# Binding an acidic surface on a Nocardiopsis immunity protein

The surface covered by this binder combines helices and loops, with acidic side chains around a patch of phenylalanine and glycine. It belongs to a contact-dependent growth inhibition system immunity protein from Nocardiopsis tropica, and the sequence shown may be one domain of it. All structures and binding changes here are computed from predicted interfaces, and none is measured.

Target: MKSYNGKSQILPPPSETPYSHPAKTTRQSMETLEGNFNNLYRLFGSYLHQDWTIEGETLSKVFEQNNALHEICKGIKQEAKLLLEKGYDNQFLDDIFFGQWGAGYEPEADGLDDWHHVLREIVRYCERYTEVE

Starting minibinder, 85 residues: MSKRERLIRKGIRRLEYPISRANIEAFAERYPEAREIVEKILSLAEKGEEADVEEFAEAIKELYRRFKPQLRISTIKFLAKYLEQ

A model of the two together, with the target as the first chain:
Amino acid sequence: MKSYNGKSQILPPPSETPYSHPAKTTRQSMETLEGNFNNLYRLFGSYLHQDWTIEGETLSKVFEQNNALHEICKGIKQEAKLLLEKGYDNQFLDDIFFGQWGAGYEPEADGLDDWHHVLREIVRYCERYTEVE
Amino acid sequence: MSKRERLIRKGIRRLEYPISRANIEAFAERYPEAREIVEKILSLAEKGEEADVEEFAEAIKELYRRFKPQLRISTIKFLAKYLEQ
């Protein structure tokens, strides 16, 4: 099952909390992506979700085993390239992917160092599925 | 910092996100015999950088060992599998 608990698209930002957190404070993200990233959101939220290994044991397998991803690979590729061009740091991307999009995928699952490496791999896989013979 | 400690601390940080907390809490609701271990994991994660990383690692491994067939939270499964190597 790829979805969990009827996940909504994006949680509204909560009120900002002070630097030093009490034990009961959960991490809340105030970060906002400008632009349309619906295809990346679908990849991270619907395939690379909190139980993502049911979709494939590695990022490569997730793309291989889920034909629906092939249909949106052109959009995923364009959005991943745009996100790479913006140059966000890893903490910002953690907050987007895990904090807002509900991802469960870790770069270390494929031996990757950070989200920029992951995004470059996503581009590479999408090129495989968007090239016309 | 060692790769092992870095991955454990990353797991602690993941449980600060609301979606991740909701999922492990839902697991404890579905499997009440996991509740004590889940509460320990969450209590340790709430300490953030002050968390005892080895206590957290042991709790993660215990949850995985006892509930492996039912455990469907990939960030916990990934960390547990790494720690058992």
């Amino acid at each position: 099952m790829k979805s969990y608990n009827g996940k909504s698209q994006i949680l509204p930002p909560p009120s900002e909390t002070p630097y030093s957190h009490p034990a009961k404070t959960t991490r809340q993200s105030m970060e906002t992506l400008e632009g349309n990233f619906n295809n990346l959101y679908r990849l991270f939220g619907s395939y690379l979700h909190q139980d993502w290994t049911i979709e494939g044991e590695t990022l490569s397998k997730v793309f291989e085993q889920n034909n629906a991803l092939h249909e949106i690979c052109k959009g995923i590729k364009q959005e991943a390239k745009l996100l790479l061009e913006k140059g966000y740091d890893n903490q910002f991307l953690d907050d987007i992917f895990f904090g807002q999009w509900g991802a469960g995928y870790e770069p270390e699952a494929d031996g990757l160092d950070d989200w920029h490496h992951v995004l470059r791999e996503i581009v590479r896989y999408c090129e495989r599925y968007t090239e016309v013979e | 910092m060692s790769k092992r400690e870095r991955l454990i601390r990353k797991g602690i940080r993941r449980l600060e996100y609301p979606i991740s907390r909701a999922n492990i809490e839902a697991f404890a609701e579905r499997y009440p015999e996991a509740r004590e271990i889940v509460e320990k994991i969450l209590s340790l994660a709430e300490k953030g950088e002050e968390a005892d990383v080895e206590e957290f690692a042991e709790a993660i491994k215990e949850l995985y060992r006892r509930f492996k067939p039912q455990l469907r939270i990939s960030t916990i499964k990934f960390l547990a599998k790494y720690l058992e190597q």

From binder helix 1, K10 forms salt bridges with target E106 and E108, and R14 with target D94 and E106. Binder Y17 lies against target F98 and G99. Binder helix 5 and the loop before it reach from target Q50 and D51 across to A109. Every change below is made in the binder.

## Trial 1: I41→L

Binder I41 sits in helix 3 and has no lasting contact with the target. Checked in silico, I41→L looks like a downgrade, so the starting design remains the running best.

Leucine also stays clear of the target. Elsewhere, binder Y17 gains a hydrogen bond to target D94, and binder R14 stops packing against target E106. These shifts do not clearly explain the loss.

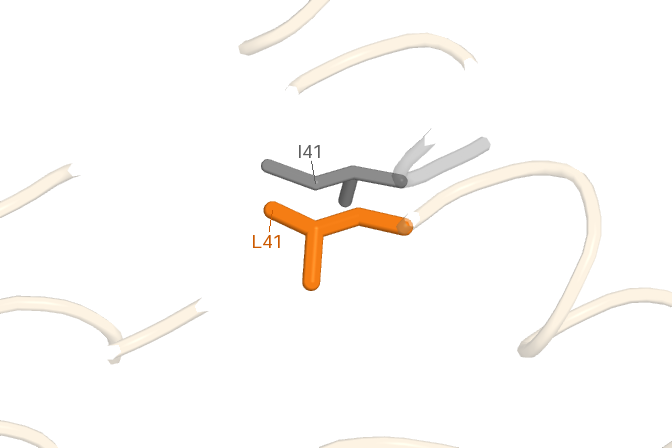
The I41→L site, with the old side chain gray and the new one orange; target residues are blue in close-ups, but none is near enough to appear here. Throughout, dashed lines are the polar contacts of just the one model drawn; the description keeps to bonds found in a majority of the models.

## Trial 2: P18→D

Binder P18, in helix 2, only grazes target T26, R27 and Q28. Computed against the running best, P18→D is strongly negative for binding and is dropped.

The variant has no reliable placement on the target, so there are no new contacts to read. Proline may help fix the backbone just after binder Y17, and an added carboxylate may suit this acidic target poorly.

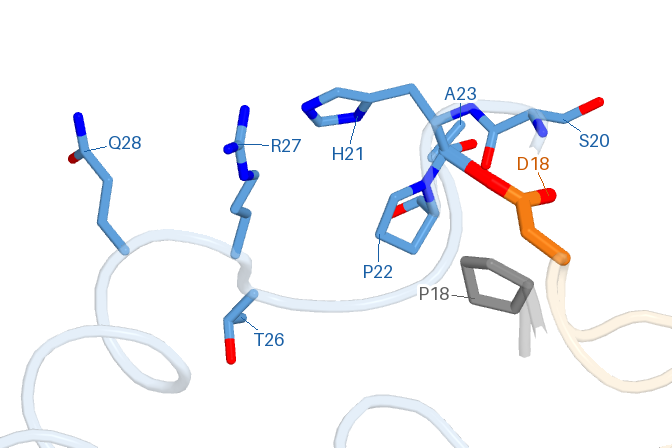
P18→D, shown with target residues including T26, R27 and Q28.

## Trial 3: K10→Y

Binder K10, in helix 1, pairs its charge with target E106 and E108 and also rests against E108. K10→Y is predicted to leave the binder holding the target far less tightly, so lysine stays.

No dependable complex emerges. A likely reason is that neutral tyrosine cannot replace a flexible, positive side chain between neighbouring glutamates.

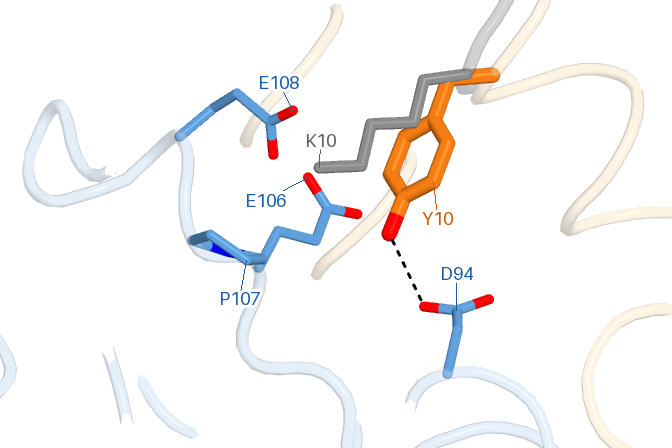
K10→Y beside target D94, E106, P107 and E108.

## Trial 4: E16→I

Binder E16, at the end of helix 1, shares a backbone hydrogen bond with target R27. The modelled consequence of E16→I for complex formation is a gain, and this variant becomes the running best.

Isoleucine makes no persistent target contact. Binder R14 gains a salt bridge to target E108, and binder Y17 a hydrogen bond to target D94. Meanwhile, target E106 loses its salt bridge with binder K10 and its packing with binder R14. The benefit seems indirect, perhaps coming from less negative charge near an acidic surface.

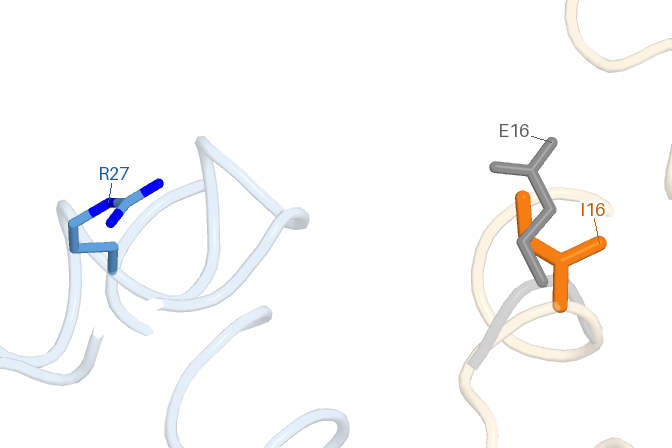
E16→I near target R27.

## Trial 5: R72→H/K77→F

In the running best, binder loop residue R72 leans on target D51, while K77 of helix 5 forms a salt bridge with the same aspartate. Checked in silico, R72→H/K77→F looks like a severe downgrade and is not kept.

The binder's position becomes uncertain. Removing positive charge around target D51 is a plausible cause, although the effects of the two changes cannot be separated.

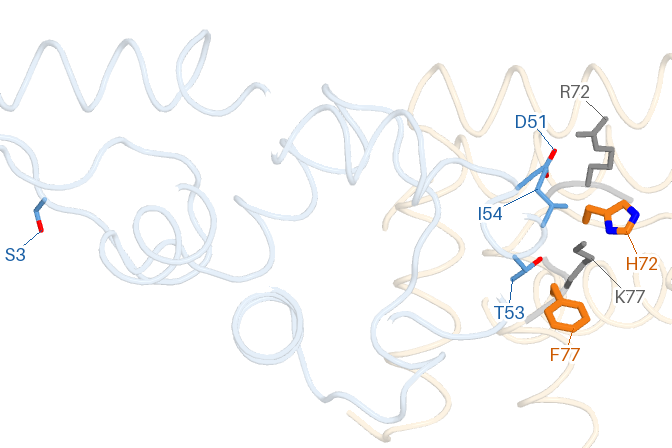
R72→H/K77→F with target S3, D51, T53 and I54.

## Trial 6: S20→H

Binder S20, in helix 2, hydrogen-bonds to target Q50. When S20→H is computed against the running best, the outcome is negative for binding, and serine remains.

Histidine hydrogen-bonds to the backbone of target F98 and A103 and lies against F98 and G102. However, the bond to Q50 is gone, as is the salt bridge from binder R14 to target E108. The new contacts apparently fail to repay what the larger ring displaces.

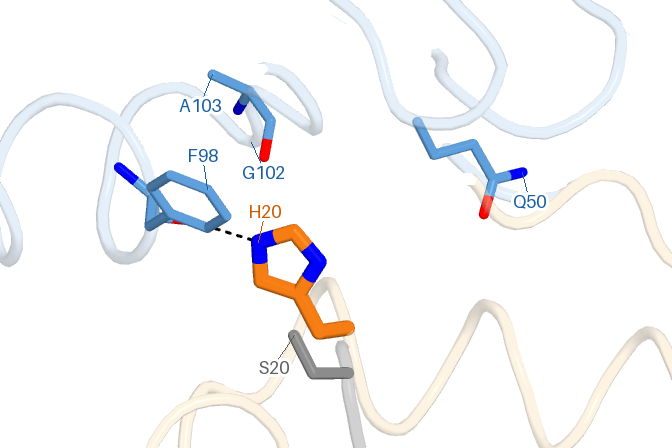
S20→H among target Q50, F98, G102 and A103.

## Trial 7: F78→V

Binder F78, in helix 5, spreads its ring over target E106, E108 and A109. F78→V is expected to leave the binder much more loosely bound, so phenylalanine is retained.

Valine reaches only A109. Binder S74 picks up contacts with target D51, W52 and T53 but loses a hydrogen bond to the Q50 backbone. Binder T75 leaves target F98, and binder Y17 loses its bond to target D94. Valine is probably too short to cover this patch, where even glutamates offer nonpolar carbons for packing.

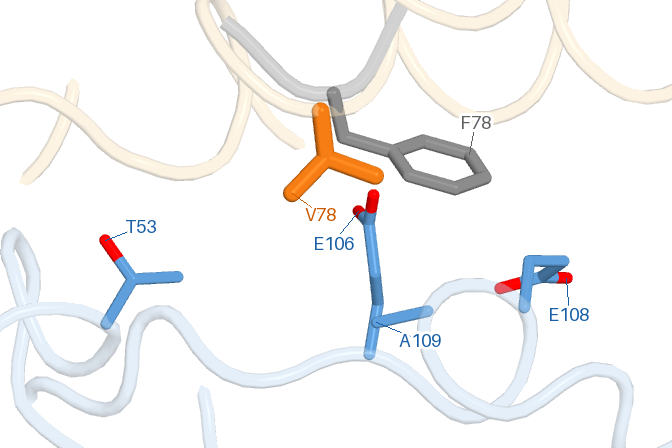
F78→V with target T53, E106, E108 and A109.

## Trial 8: R14→Y

Binder R14, in helix 1, forms salt bridges with target D94, E106 and E108 and rests on D94 and F98. For complex formation, the predicted consequence of R14→Y is a gain. It joins E16→I in the running best.

Tyrosine keeps contact with F98 and hydrogen-bonds to target Q50. The arginine's salt bridges disappear, along with the links from binder R13, Y17 and T75 to target Q91, D94 and F98, respectively. A ring with a polar tip may fit beside F98 better than arginine does, and exposed salt bridges often contribute little because water competes for the charges.

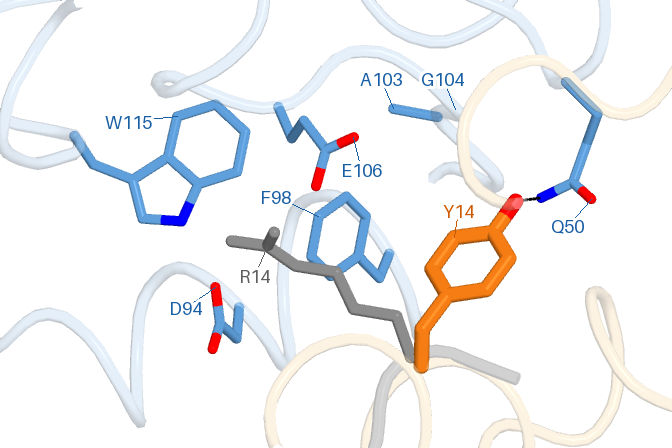
R14→Y with target residues including Q50, D94, F98 and E106.

## Trial 9: G11→M/A22→G

Neither binder G11 in helix 1 nor A22 in helix 2 touches the target consistently. Checked in silico, G11→M/A22→G looks like an upgrade, and both changes are carried forward.

The new residues also lack stable target contacts, but binder Y14 gains a hydrogen bond to the backbone of target A103. Replacing glycine may steady helix 1, or the pair may adjust how the helices sit together. Neither change can be credited alone.

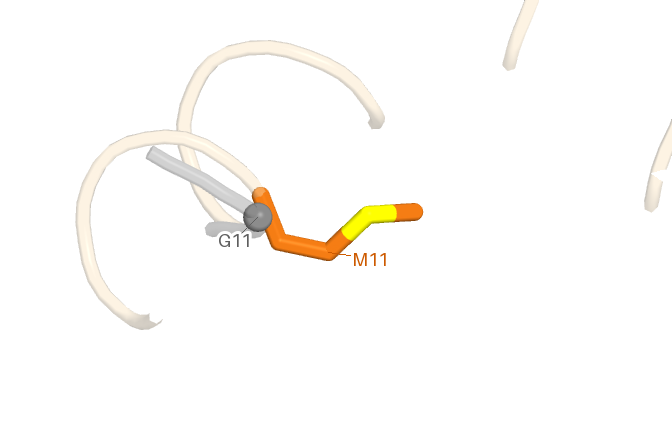
The G11→M site, with no target residue close enough to be drawn.

## Trial 10: Y17→Q

Binder Y17, in the loop after helix 1, hydrogen-bonds to target D95 and covers D95, F98 and G99. Computed against the running best, Y17→Q comes out heavily negative for binding and is discarded.

The prediction settles on no trustworthy arrangement. Glutamine can form hydrogen bonds, so the missing ingredient is probably the broad ring, which can lie close to a helix where glycine leaves room.

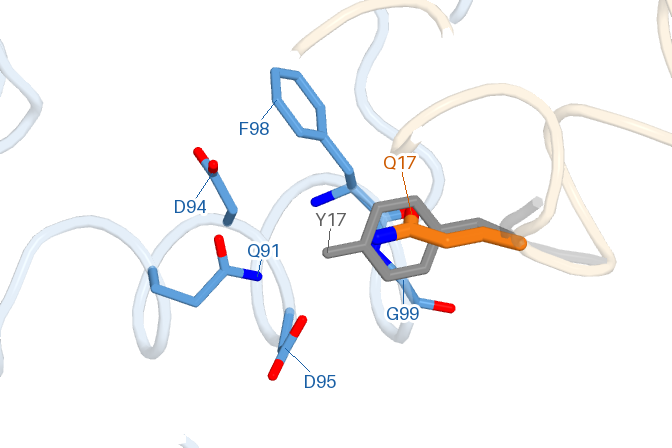
Y17→Q laid onto the earlier design's pose, with target Q91, D94, D95, F98 and G99.

## Trial 11: Y17→E/S20→D

Binder Y17 again starts against target D95, F98 and G99, while binder S20 now only brushes target Q50. Y17→E/S20→D is predicted to leave the binder far less tightly attached, and neither change is kept.

The complex cannot be modelled with confidence. Losing the ring may be enough, as trial 10 suggests, and new carboxylates could add repulsion from target D94 and D95. The share due to S20→D is unknown.

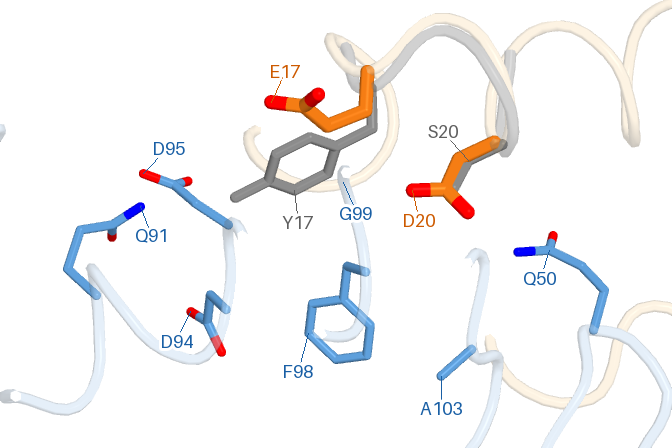
Y17→E/S20→D overlaid on the earlier design's pose, with target residues including Q50, D94, D95 and F98.

## Trial 12: L7→F/K10→R

In binder helix 1, L7 touches target E108, while K10 lies against target F98 and pairs with E106 and E108. The computed consequence of L7→F/K10→R for complex formation is a large loss, so the running best stands.

Phenylalanine contacts target E106 and E108. Arginine forms salt bridges with target D94 and E108 and rests on F98, P107 and E108. The binder shifts, and its K3 and R13 gain salt bridges to target D113 and D94. However, binder Y14 and S74 lose hydrogen bonds to the backbone of target A103 and Q50, and binder F78 leaves target E106. Extra bulk at either position may push the binder out of a better fit.

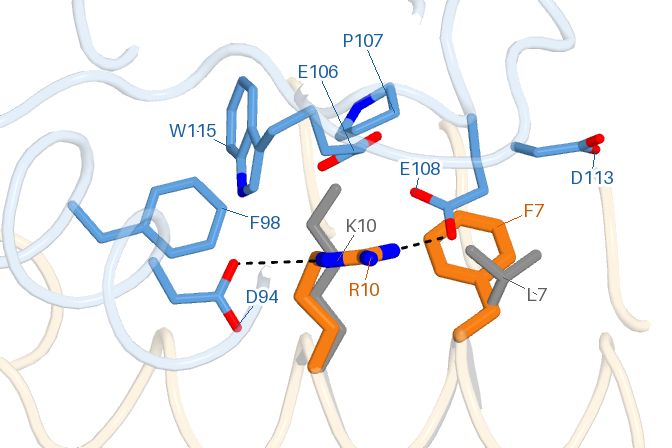
L7→F/K10→R with the old binder laid onto the new pose, near target residues including D94, F98, E106 and E108.

## Trial 13: I73→R

Binder I73, in the loop before helix 5, makes only glancing contact with target Q50 and D51. Checked in silico, I73→R looks like a major downgrade and is set aside.

No credible binding geometry results, despite the nearby aspartate. The old contacts do not explain so large a loss; isoleucine may instead support the shape of the binder's own loop.

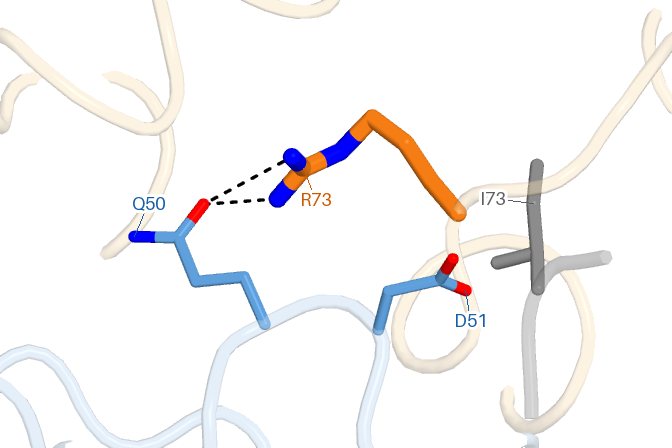
I73→R next to target Q50 and D51.

## Trial 14: I19→V/I73→V

Binder I19, in helix 2, sits against target G102, and binder I73 lies at the fringe of target Q50 and D51. Computed against the running best, I19→V/I73→V is sharply negative for binding, so both isoleucines stay.

Each side chain loses just one carbon, yet the binder can no longer be placed reliably. Close packing may matter at G102, within the binder, or both.

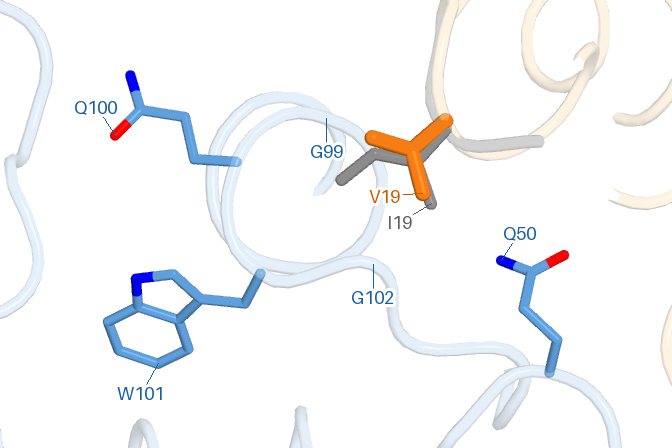
I19→V laid onto the earlier design's pose, with target Q50 and G99 through G102.

## Trial 15: Y17→W/R72→N

Binder Y17 covers target D95, F98 and G99 and hydrogen-bonds to D95. Binder R72, also in a loop, rests on target D51 and forms a salt bridge with it. Y17→W/R72→N is expected to leave binding much weaker and is not adopted.

The binder moves. Tryptophan lies on target D94, F98 and G99 without the D95 hydrogen bond, and asparagine touches D51 without a salt bridge. Binder K10 also leaves target F98, and binder Y14 loses its bond to target Q50. The lost polar contacts probably matter, but either change could be responsible.

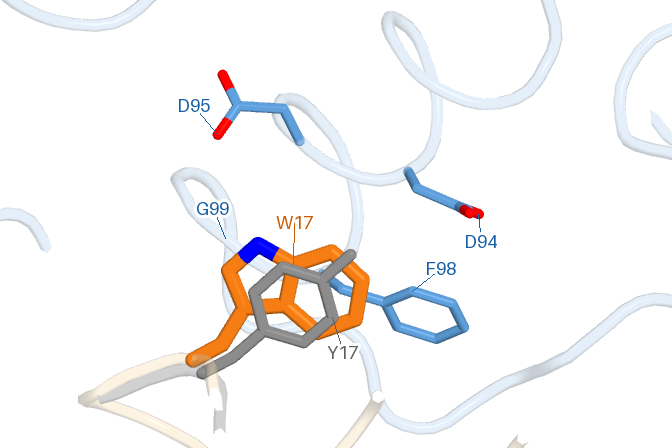
Y17→W with the old binder laid onto the new pose, beside target D94, D95, F98 and G99.

## Trial 16: Y14→W/S20→T

Binder Y14 rests on target F98 and hydrogen-bonds to Q50 and the A103 backbone, while binder S20 skims Q50. The predicted consequence of Y14→W/S20→T for complex formation is a large loss, and the pair is dropped.

Tryptophan contacts target F98 and E106 but makes neither hydrogen bond. Threonine stays as marginal to Q50 as serine. Loss of the tyrosine hydroxyl is a plausible reason, though a cost from threonine cannot be excluded.

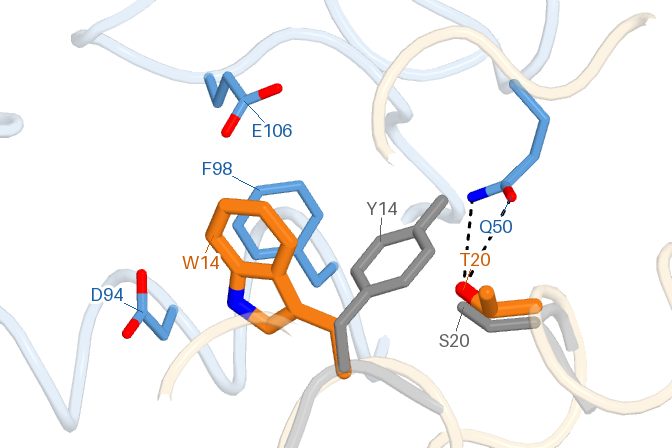
Y14→W/S20→T with the old binder laid onto the new pose, showing target Q50, D94, F98 and E106.

## What this target wants from a binder

The best design overall carries G11→M/R14→Y/E16→I/A22→G. It is predicted to bind far better than the starting design, and its interface is modelled with confidence.

Final sequence: MSKRERLIRKMIRYLIYPISRGNIEAFAERYPEAREIVEKILSLAEKGEEADVEEFAEAIKELYRRFKPQLRISTIKFLAKYLEQ

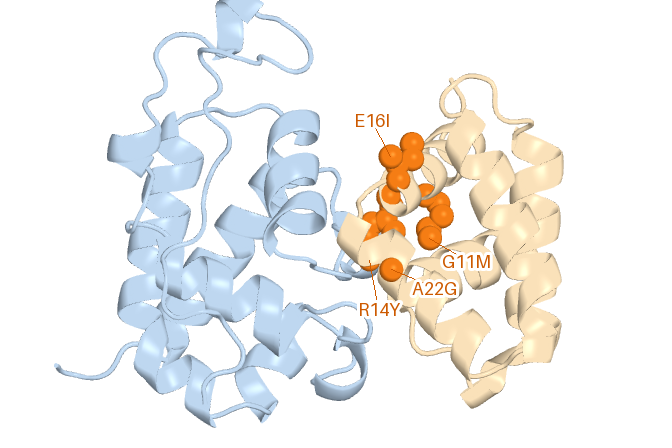
The whole final complex, with the target pale blue, the binder pale orange and the side chains that differ from the start as orange spheres.

The predictions favor tyrosines at binder positions 14 and 17, both against target F98. Y14 hydrogen-bonds to target Q50 and the A103 backbone, and Y17 to target D95. They also favor a broad nonpolar ring at binder position 78, covering target E106, E108 and A109.

Around these rings, the preferred design places positive charge selectively, with binder K10 at target E106 and E108 and binder R72 at target D51. Polar binder residues N23 and S74 hold the region around target Q50, while binder L7, I19 and T75 supply packing against target E108, G102 and G104, respectively. Positions without steady target contact also deserve attention, since changes there bring both predicted gains and a loss.

The predictions argue against removing the rings at binder positions 17 and 78, adding carboxylates around the start of helix 2, and disturbing the I19 and I73 pair. Paired changes that add bulk at the interface or strip positive charge from near target D51 also fare poorly. On this acidic surface, extra salt bridges do not ensure better predicted binding, and well-fitted rings with well-placed hydrogen bonds appear to matter more.